# Side-chain changes in a nanobody against a bacterial GYD domain-containing protein

The target is a bacterial GYD domain-containing protein: MATYIILSKLGPHAFETPDGLKGIATLVREKLRKECPKATWVQSYGCMGSYDVVDIVESDDPQQIEKAVMIIRALGRSTTETLLATPWDEFLKAL

The starting nanobody, numbered sequentially along its chain: QVQLVESGGGLVQAGGSLRLSCAASGFTVSDGGNHWYRQAPGKEREWVAAIIRGDDITHYADSVKGRFTISRDNAKNTVYLQMNSLKPEDTAVYYCNVVLDINESEQRRYWGQGTQVTVSS

Backbone model:
Amino acid sequence: MATYIILSKLGPHAFETPDGLKGIATLVREKLRKECPKATWVQSYGCMGSYDVVDIVESDDPQQIEKAVMIIRALGRSTTETLLATPWDEFLKAL
Amino acid sequence: QVQLVESGGGLVQAGGSLRLSCAASGFTVSDGGNHWYRQAPGKEREWVAAIIRGDDITHYADSVKGRFTISRDNAKNTVYLQMNSLKPEDTAVYYCNVVLDINESEQRRYWGQGTQVTVSS
């Protein structure tokens, strides 16, 4: 089981209306549930700064994360950056 | 309190069948994404099957496709794994697992204690 951090920026066309954004978020969430059953959204955040959404996702299958990222990019009208994350204490033990 | 209790494991000859049960309490099984995982001795835990909340859409690992069937009985609040054409490589501890929405931005995964399946040649 590995942790991924998905950093998303909403594209310029994702913000036509606040209700439109909510609708897109719902569609992405439902698609992810159906298509990425091996991935678990531990927590999601709306953010201020360089990124608009941060998702903490766990999976034992990296291809589930790749698929999730493509769904977010396509249906969420977003660009993404994905980080493989290790808890700090576990990271230090591996050194 | 969410609890999952597996049963139905045991010793079976190759080519045989078993049905595993996962009795759930503290939540309704149709509200969760329900999964089976397994772990063979000396190996990492691997995903086996899933049934998606609400829609009864199922997914399977390639190694079990066509042999295993995941199902859900909402009246009994129980998830099943029907395992047919069992092979020695199916020998493992089988865990049921559920992913529940805590809220719109958080999911949580819960595990059962596992049930042993041993397939002898």

All structures and binding effects described here are predicted by computation, and none has been measured.

## CDR2 near the target's Lys34 and Pro37

The first step puts phenylalanine in place of the nanobody's His59, which hydrogen-bonds to the backbone of the target's Lys34 and rests against Pro37. Compared with the reference, meaning the best design so far, the predicted effect is negative. The variant has no reliable placement on the target, possibly because phenylalanine keeps a ring but cannot make the hydrogen bond. His59 stays.

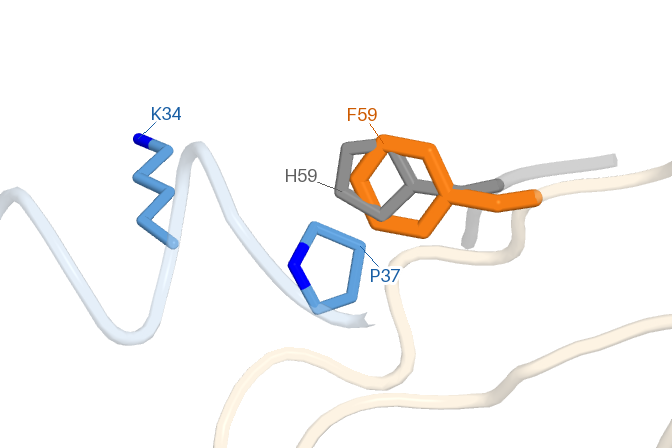
Phenylalanine in place of His59 near Lys34 and Pro37, with the old side chain gray, the new one orange and target residues blue. Dashes in these pictures mark polar contacts in a single prediction; some don't hold up in repeat predictions, and the text doesn't count them.

Next comes aspartate in place of Ala50, whose methyl group only grazes the target's Pro37. This replacement has a negative predicted effect and is dropped. No dependable binding arrangement emerges, perhaps because a carboxylate beside a nonpolar proline ring gives up water without gaining a partner.

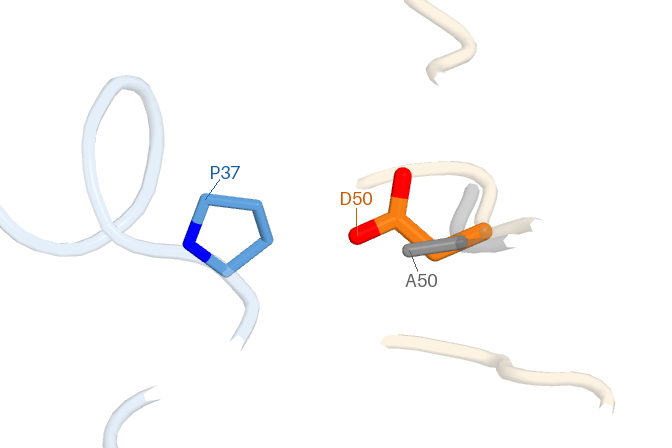
Aspartate in place of Ala50, beside the target's Pro37.

## CDR3 along the target's helix and strand

Leucine goes in place of Asp101, which forms a salt bridge with Arg33 on a target helix. The predicted effect is negative, so Asp101 remains. The variant's position on the target is uncertain. Leucine branches much as aspartate does, which suggests that the missing charge is the problem.

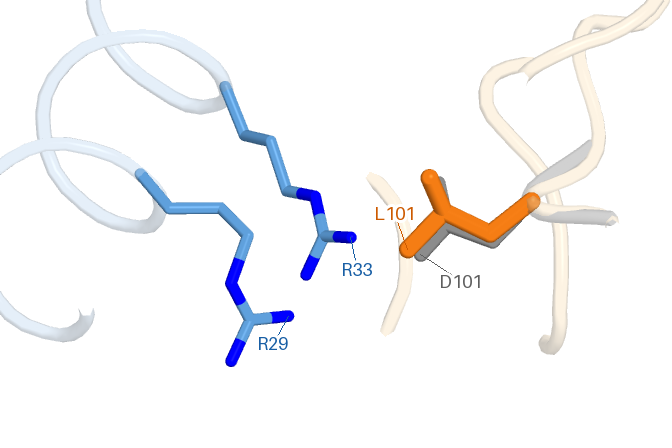
Leucine in place of Asp101, overlaid on the earlier design's pose, with the target's Arg29 and Arg33.

Glutamine in place of Glu106 alters a residue that brushes Trp41, Val42 and Gln43 on a target strand. Here the predicted effect is positive, and the variant becomes the reference. Gln106 hydrogen-bonds to the target's Gln43. The likely advantage is that an amide both donates and accepts hydrogen bonds, whereas a charged carboxylate only accepts them and is costlier to shield from water.

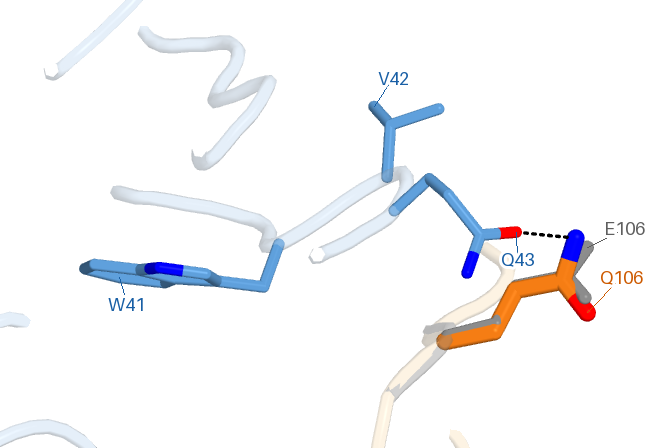
Glutamine in place of Glu106, with the target's Trp41, Val42 and Gln43.

The following step tries tyrosine in place of Gln106, the new partner of the target's Gln43. The predicted effect is strongly negative, and glutamine is kept. The complex can no longer be modelled with confidence. A bulky, rigid ring may fit poorly where a slender amide reaches the strand.

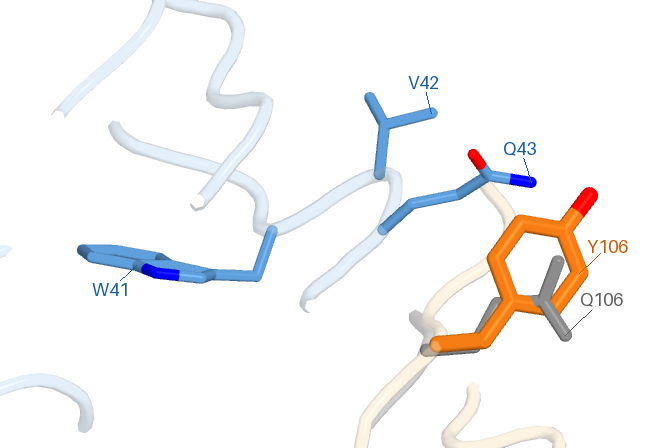
Tyrosine in place of Gln106, with the target's Trp41, Val42 and Gln43.

Glycine in place of Asp101 removes the side chain paired with the target's Arg33. The result is a large negative predicted effect, with no settled pose, and the reference stands. Like leucine, glycine cannot form the salt bridge, and it may also make CDR3 floppier.

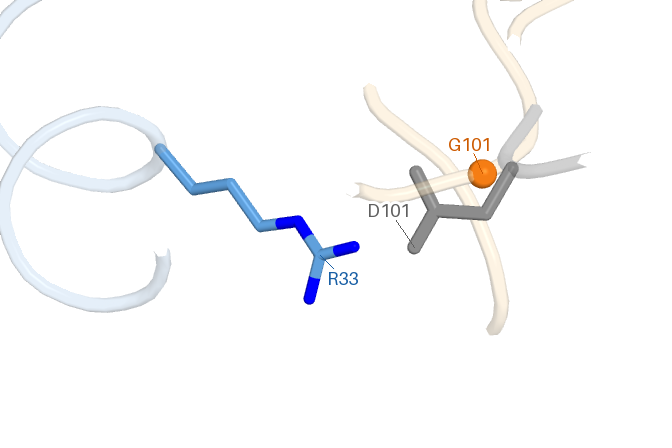
Glycine in place of Asp101, overlaid on the earlier design's pose, with the target's Arg33.

## CDR2 and CDR3 from the target's Lys34 to Trp41

In CDR2, isoleucine goes in place of Asp55, the salt-bridge partner of the target's Lys34. The predicted effect is negative and Asp55 is retained. The variant finds no convincing fit, probably because a hydrocarbon side chain cannot balance the positive charge on this helix.

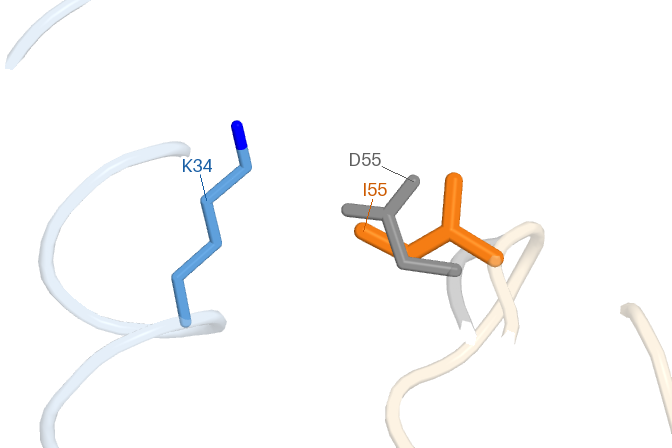
Isoleucine in place of Asp55, near the target's Lys34.

Glutamine in place of Ile52 changes a side chain that lies against the target's Lys34 and Pro37. Its predicted effect is negative, leaving the reference as it is. Gln52 still packs against Lys34, but no longer against Pro37, and gains no hydrogen bond to the target. A longer, polar side chain seems ill suited to this largely nonpolar spot.

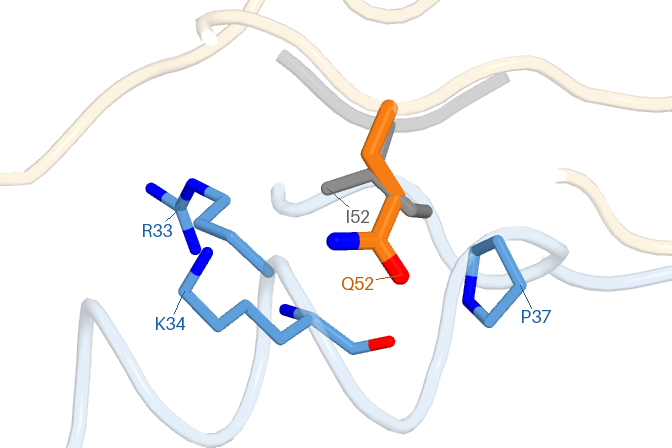
Glutamine in place of Ile52, with the target's Arg33, Lys34 and Pro37.

In CDR3, isoleucine in place of Val99 enlarges a residue that just reaches the target's Thr40. The predicted effect is neutral, and valine stays. Ile99 skims Pro37, Ala39 and Thr40, while the nanobody's Arg109 gains a hydrogen bond to the backbone of the target's Lys38. The extra carbon apparently fits, but these additional contacts bring no net benefit.

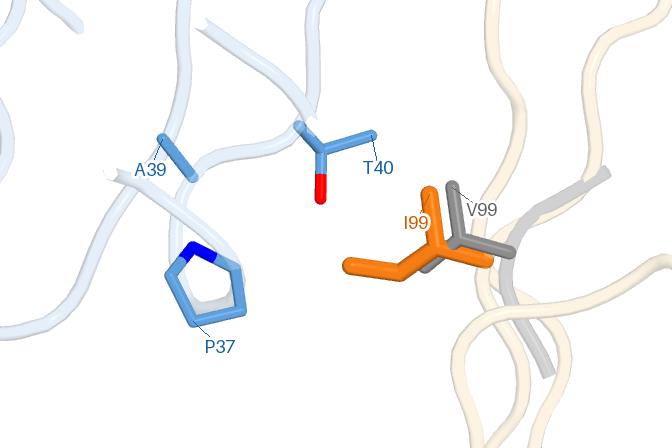
Isoleucine in place of Val99, with the target's Pro37, Ala39 and Thr40.

Glutamine now goes in place of His59, which in the current reference simply leans on the target's Pro37. The predicted effect is negligible, so histidine is kept. Gln59 preserves that packing and hydrogen-bonds to the backbone of the target's Lys34, as histidine does in the starting design. Set beside phenylalanine, this suggests that a hydrogen-bond donor matters more here than a ring.

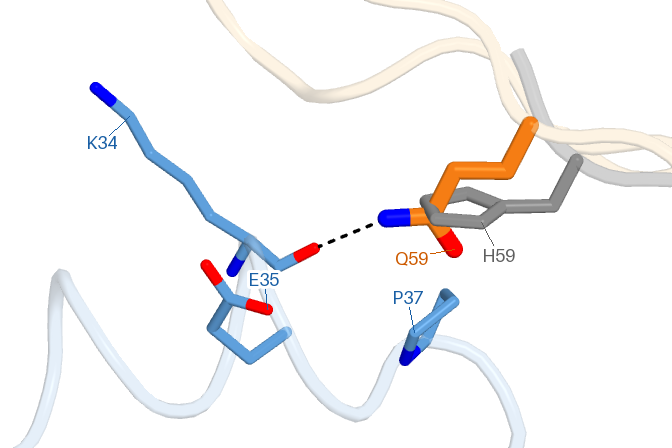
Glutamine in place of His59, with the target's Lys34, Glu35 and Pro37.

The next replacement is glycine in place of Gln107. This CDR3 residue packs against the target's Trp41 and hydrogen-bonds to its backbone through both main chain and side chain. The predicted effect is sharply negative, and Gln107 stays. No trustworthy pose is found. Glycine gives up the side-chain contacts, and its flexibility may also weaken the backbone pairing.

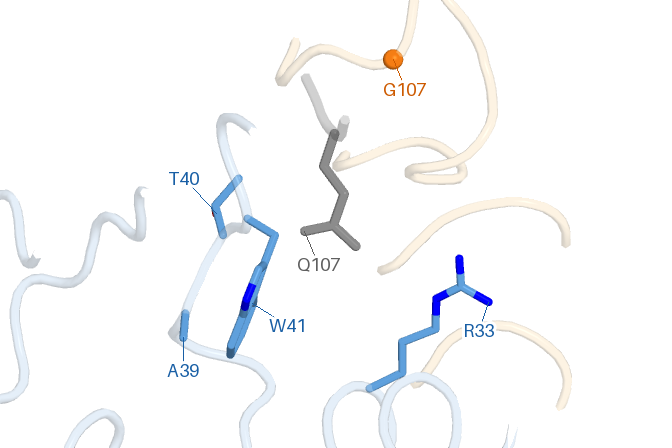
Glycine in place of Gln107, overlaid on the earlier design's pose, with the target's Arg33, Ala39, Thr40 and Trp41.

## CDR2 beside the target's Arg33

Serine goes in place of Arg53, which presses against the target's Arg33 and brings two positive charges close together. With a positive predicted effect, this variant becomes the reference. Ser53 makes no consistent contact with the target, so the gain probably comes from relieving repulsion. Losing a contact can help when that contact is electrostatically costly.

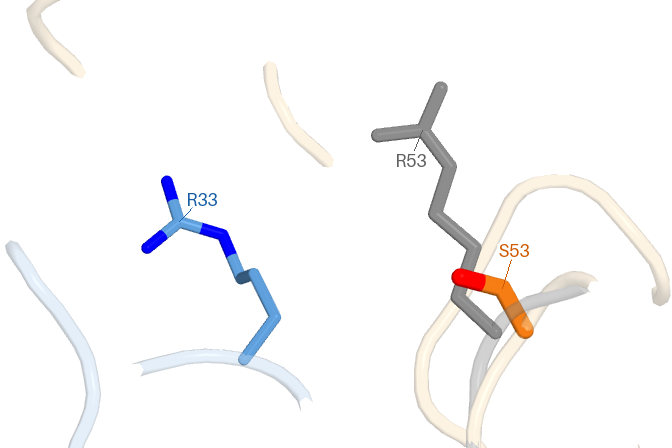
Serine in place of Arg53, near the target's Arg33.

Valine in place of Ile52 trims one carbon from the side chain resting on the target's Lys34 and Pro37. The predicted effect is positive, and valine is carried forward in the new reference. Val52 only lightly contacts Arg33, Lys34 and Pro37, but the interactions around it change. The nanobody's Ser53 gains a backbone hydrogen bond to Arg33, Asp55 moves its salt bridge from Lys34 to Arg33, and Asp101 moves from Arg33 to Arg29. Unlike glutamine, valine is short and nonpolar, which may let the loop settle differently against the helix.

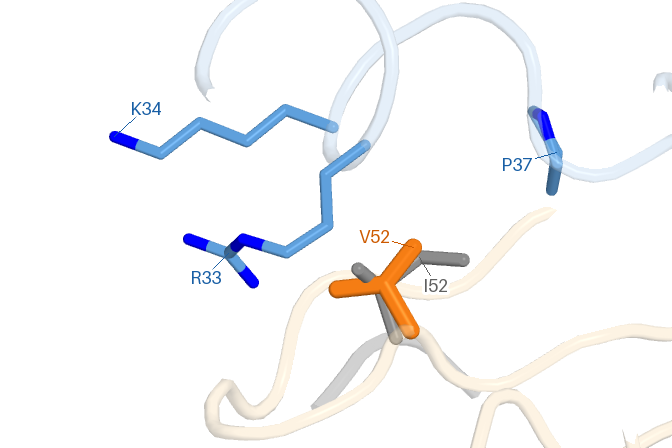
Valine in place of Ile52, with the target's Arg33, Lys34 and Pro37.

## CDR1 and CDR3 at the target's loop and strand

In CDR1, valine goes in place of His35, which packs against the target's Pro37 and hydrogen-bonds to its backbone. The predicted effect is strongly negative, so His35 remains. Val35 scarcely reaches the proline and cannot make that bond. Elsewhere, the nanobody's Asp55 regains its salt bridge with Lys34, and Arg109 bonds to the backbones of Pro37 and Ala39, but these gains apparently cannot replace the histidine's hold.

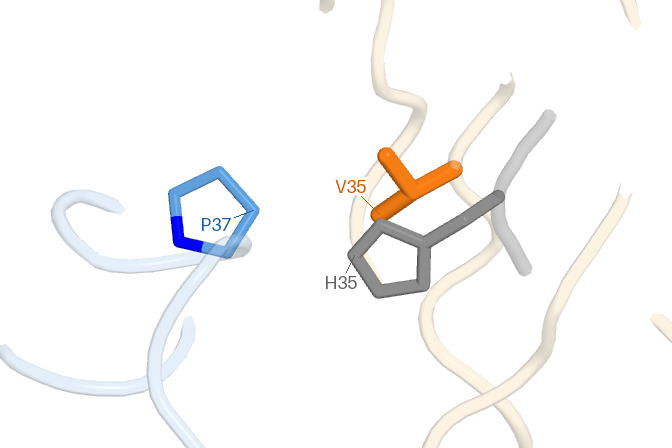
Valine in place of His35, beside the target's Pro37.

Arginine in place of Ser105 changes a CDR3 residue with many interactions. The serine hydrogen-bonds to the target's Gln43 through both backbone and side chain, pairs backbones with Ser44 and packs against it. A large negative predicted effect follows, and serine is kept. Arg105 retains only the packing on Ser44. The nanobody's Ser53 loses its bond to Arg33, Asp55 switches back to Lys34, Asp101 pairs with Arg33 again, and Gln106 bonds to the backbone of Val42. The long side chain probably keeps CDR3 from lying closely along the strand.

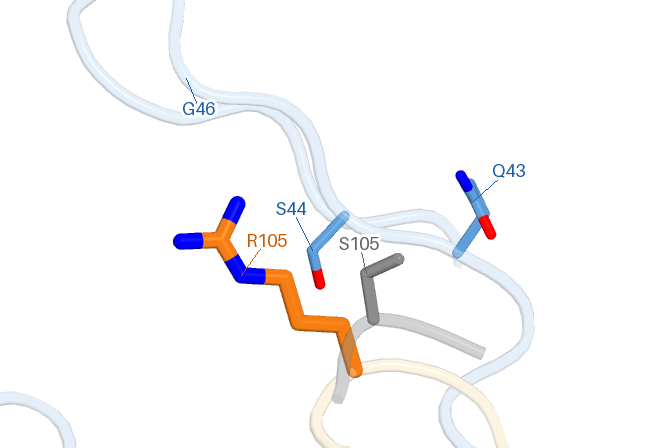
Arginine in place of Ser105, with the target's Gln43, Ser44 and Gly46.

Another CDR3 step puts methionine in place of Arg109, which at this stage makes only glancing contact with the target's Met1 and Thr40. The predicted effect is heavily negative, and the reference is unchanged. Met109 packs more fully against both residues, so the contacts do not explain the result. The loss of arginine's charge or hydrogen-bonding capacity may contribute.

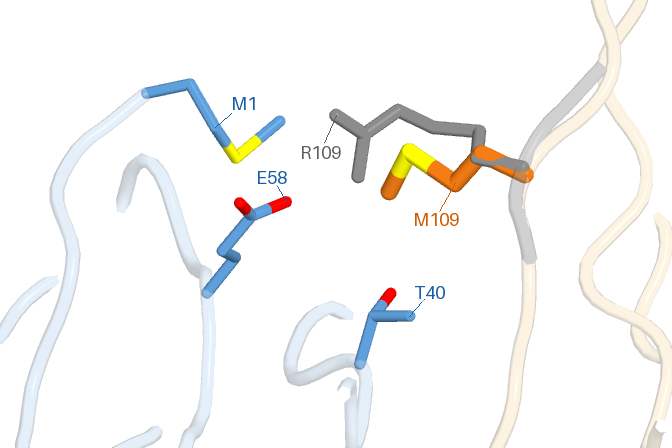
Methionine in place of Arg109, with the target's Met1, Thr40 and Glu58.

Lysine in place of Gln107 revisits the residue that packs against the target's Trp41 and holds its backbone through two hydrogen bonds. The predicted effect is strongly negative, so glutamine stays. Lys107 keeps the packing and the main-chain pairing but loses the side-chain hydrogen bond. Glycine also lacks that bond, which points to the amide as the important feature.

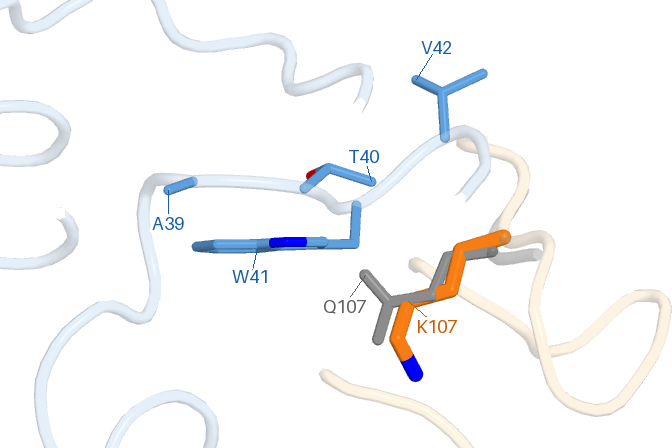
Lysine in place of Gln107, with the target's Ala39, Thr40, Trp41 and Val42.

## The interface as a whole

The best design has valine in place of Ile52, serine in place of Arg53 and glutamine in place of Glu106. Its predicted improvement over the start is large, and its interface is modelled with moderate confidence.

Its sequence is: QVQLVESGGGLVQAGGSLRLSCAASGFTVSDGGNHWYRQAPGKEREWVAAIVSGDDITHYADSVKGRFTISRDNAKNTVYLQMNSLKPEDTAVYYCNVVLDINESQQRRYWGQGTQVTVSS

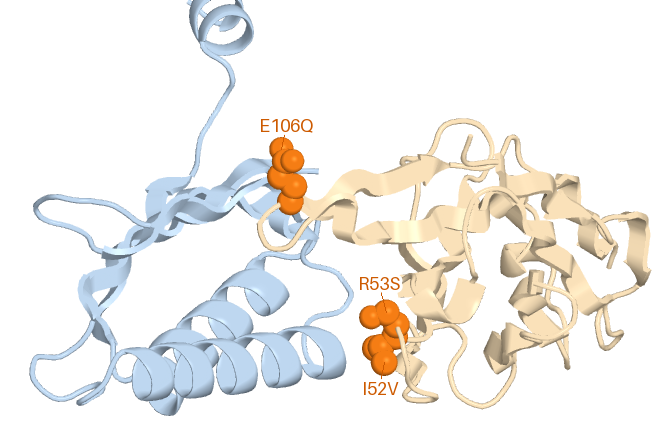
The whole final complex, with the target pale blue, the nanobody pale orange and the side chains that differ from the start as orange spheres.

Along the target's strand from Trp41 to Ser44, the predictions favor a CDR3 that pairs backbone to backbone, with a small serine at nanobody position 105 and glutamine amides at 106 and 107. Arginine at 105, tyrosine at 106, and glycine or lysine at 107 are all strongly disfavored. Arginine is preferred to methionine at 109, for reasons that remain unclear.

Around the target's Pro37, the predictions favor side chains that both pack and donate hydrogen bonds: histidine at nanobody position 35, and histidine or glutamine at 59. Small nonpolar residues suit 50 and 52, where aspartate and glutamine, respectively, are best avoided. The nanobody's Trp47 and Ile57, neither of them varied, add packing against the target's Lys38 and Lys34.

Facing the positively charged helix that carries the target's Arg29, Arg33 and Lys34, the predictions favor keeping the nanobody's aspartates at 55 and 101 and placing a small, neutral residue at 53. They argue against exchanging those acids for nonpolar side chains, and against setting another positive charge beside Arg33.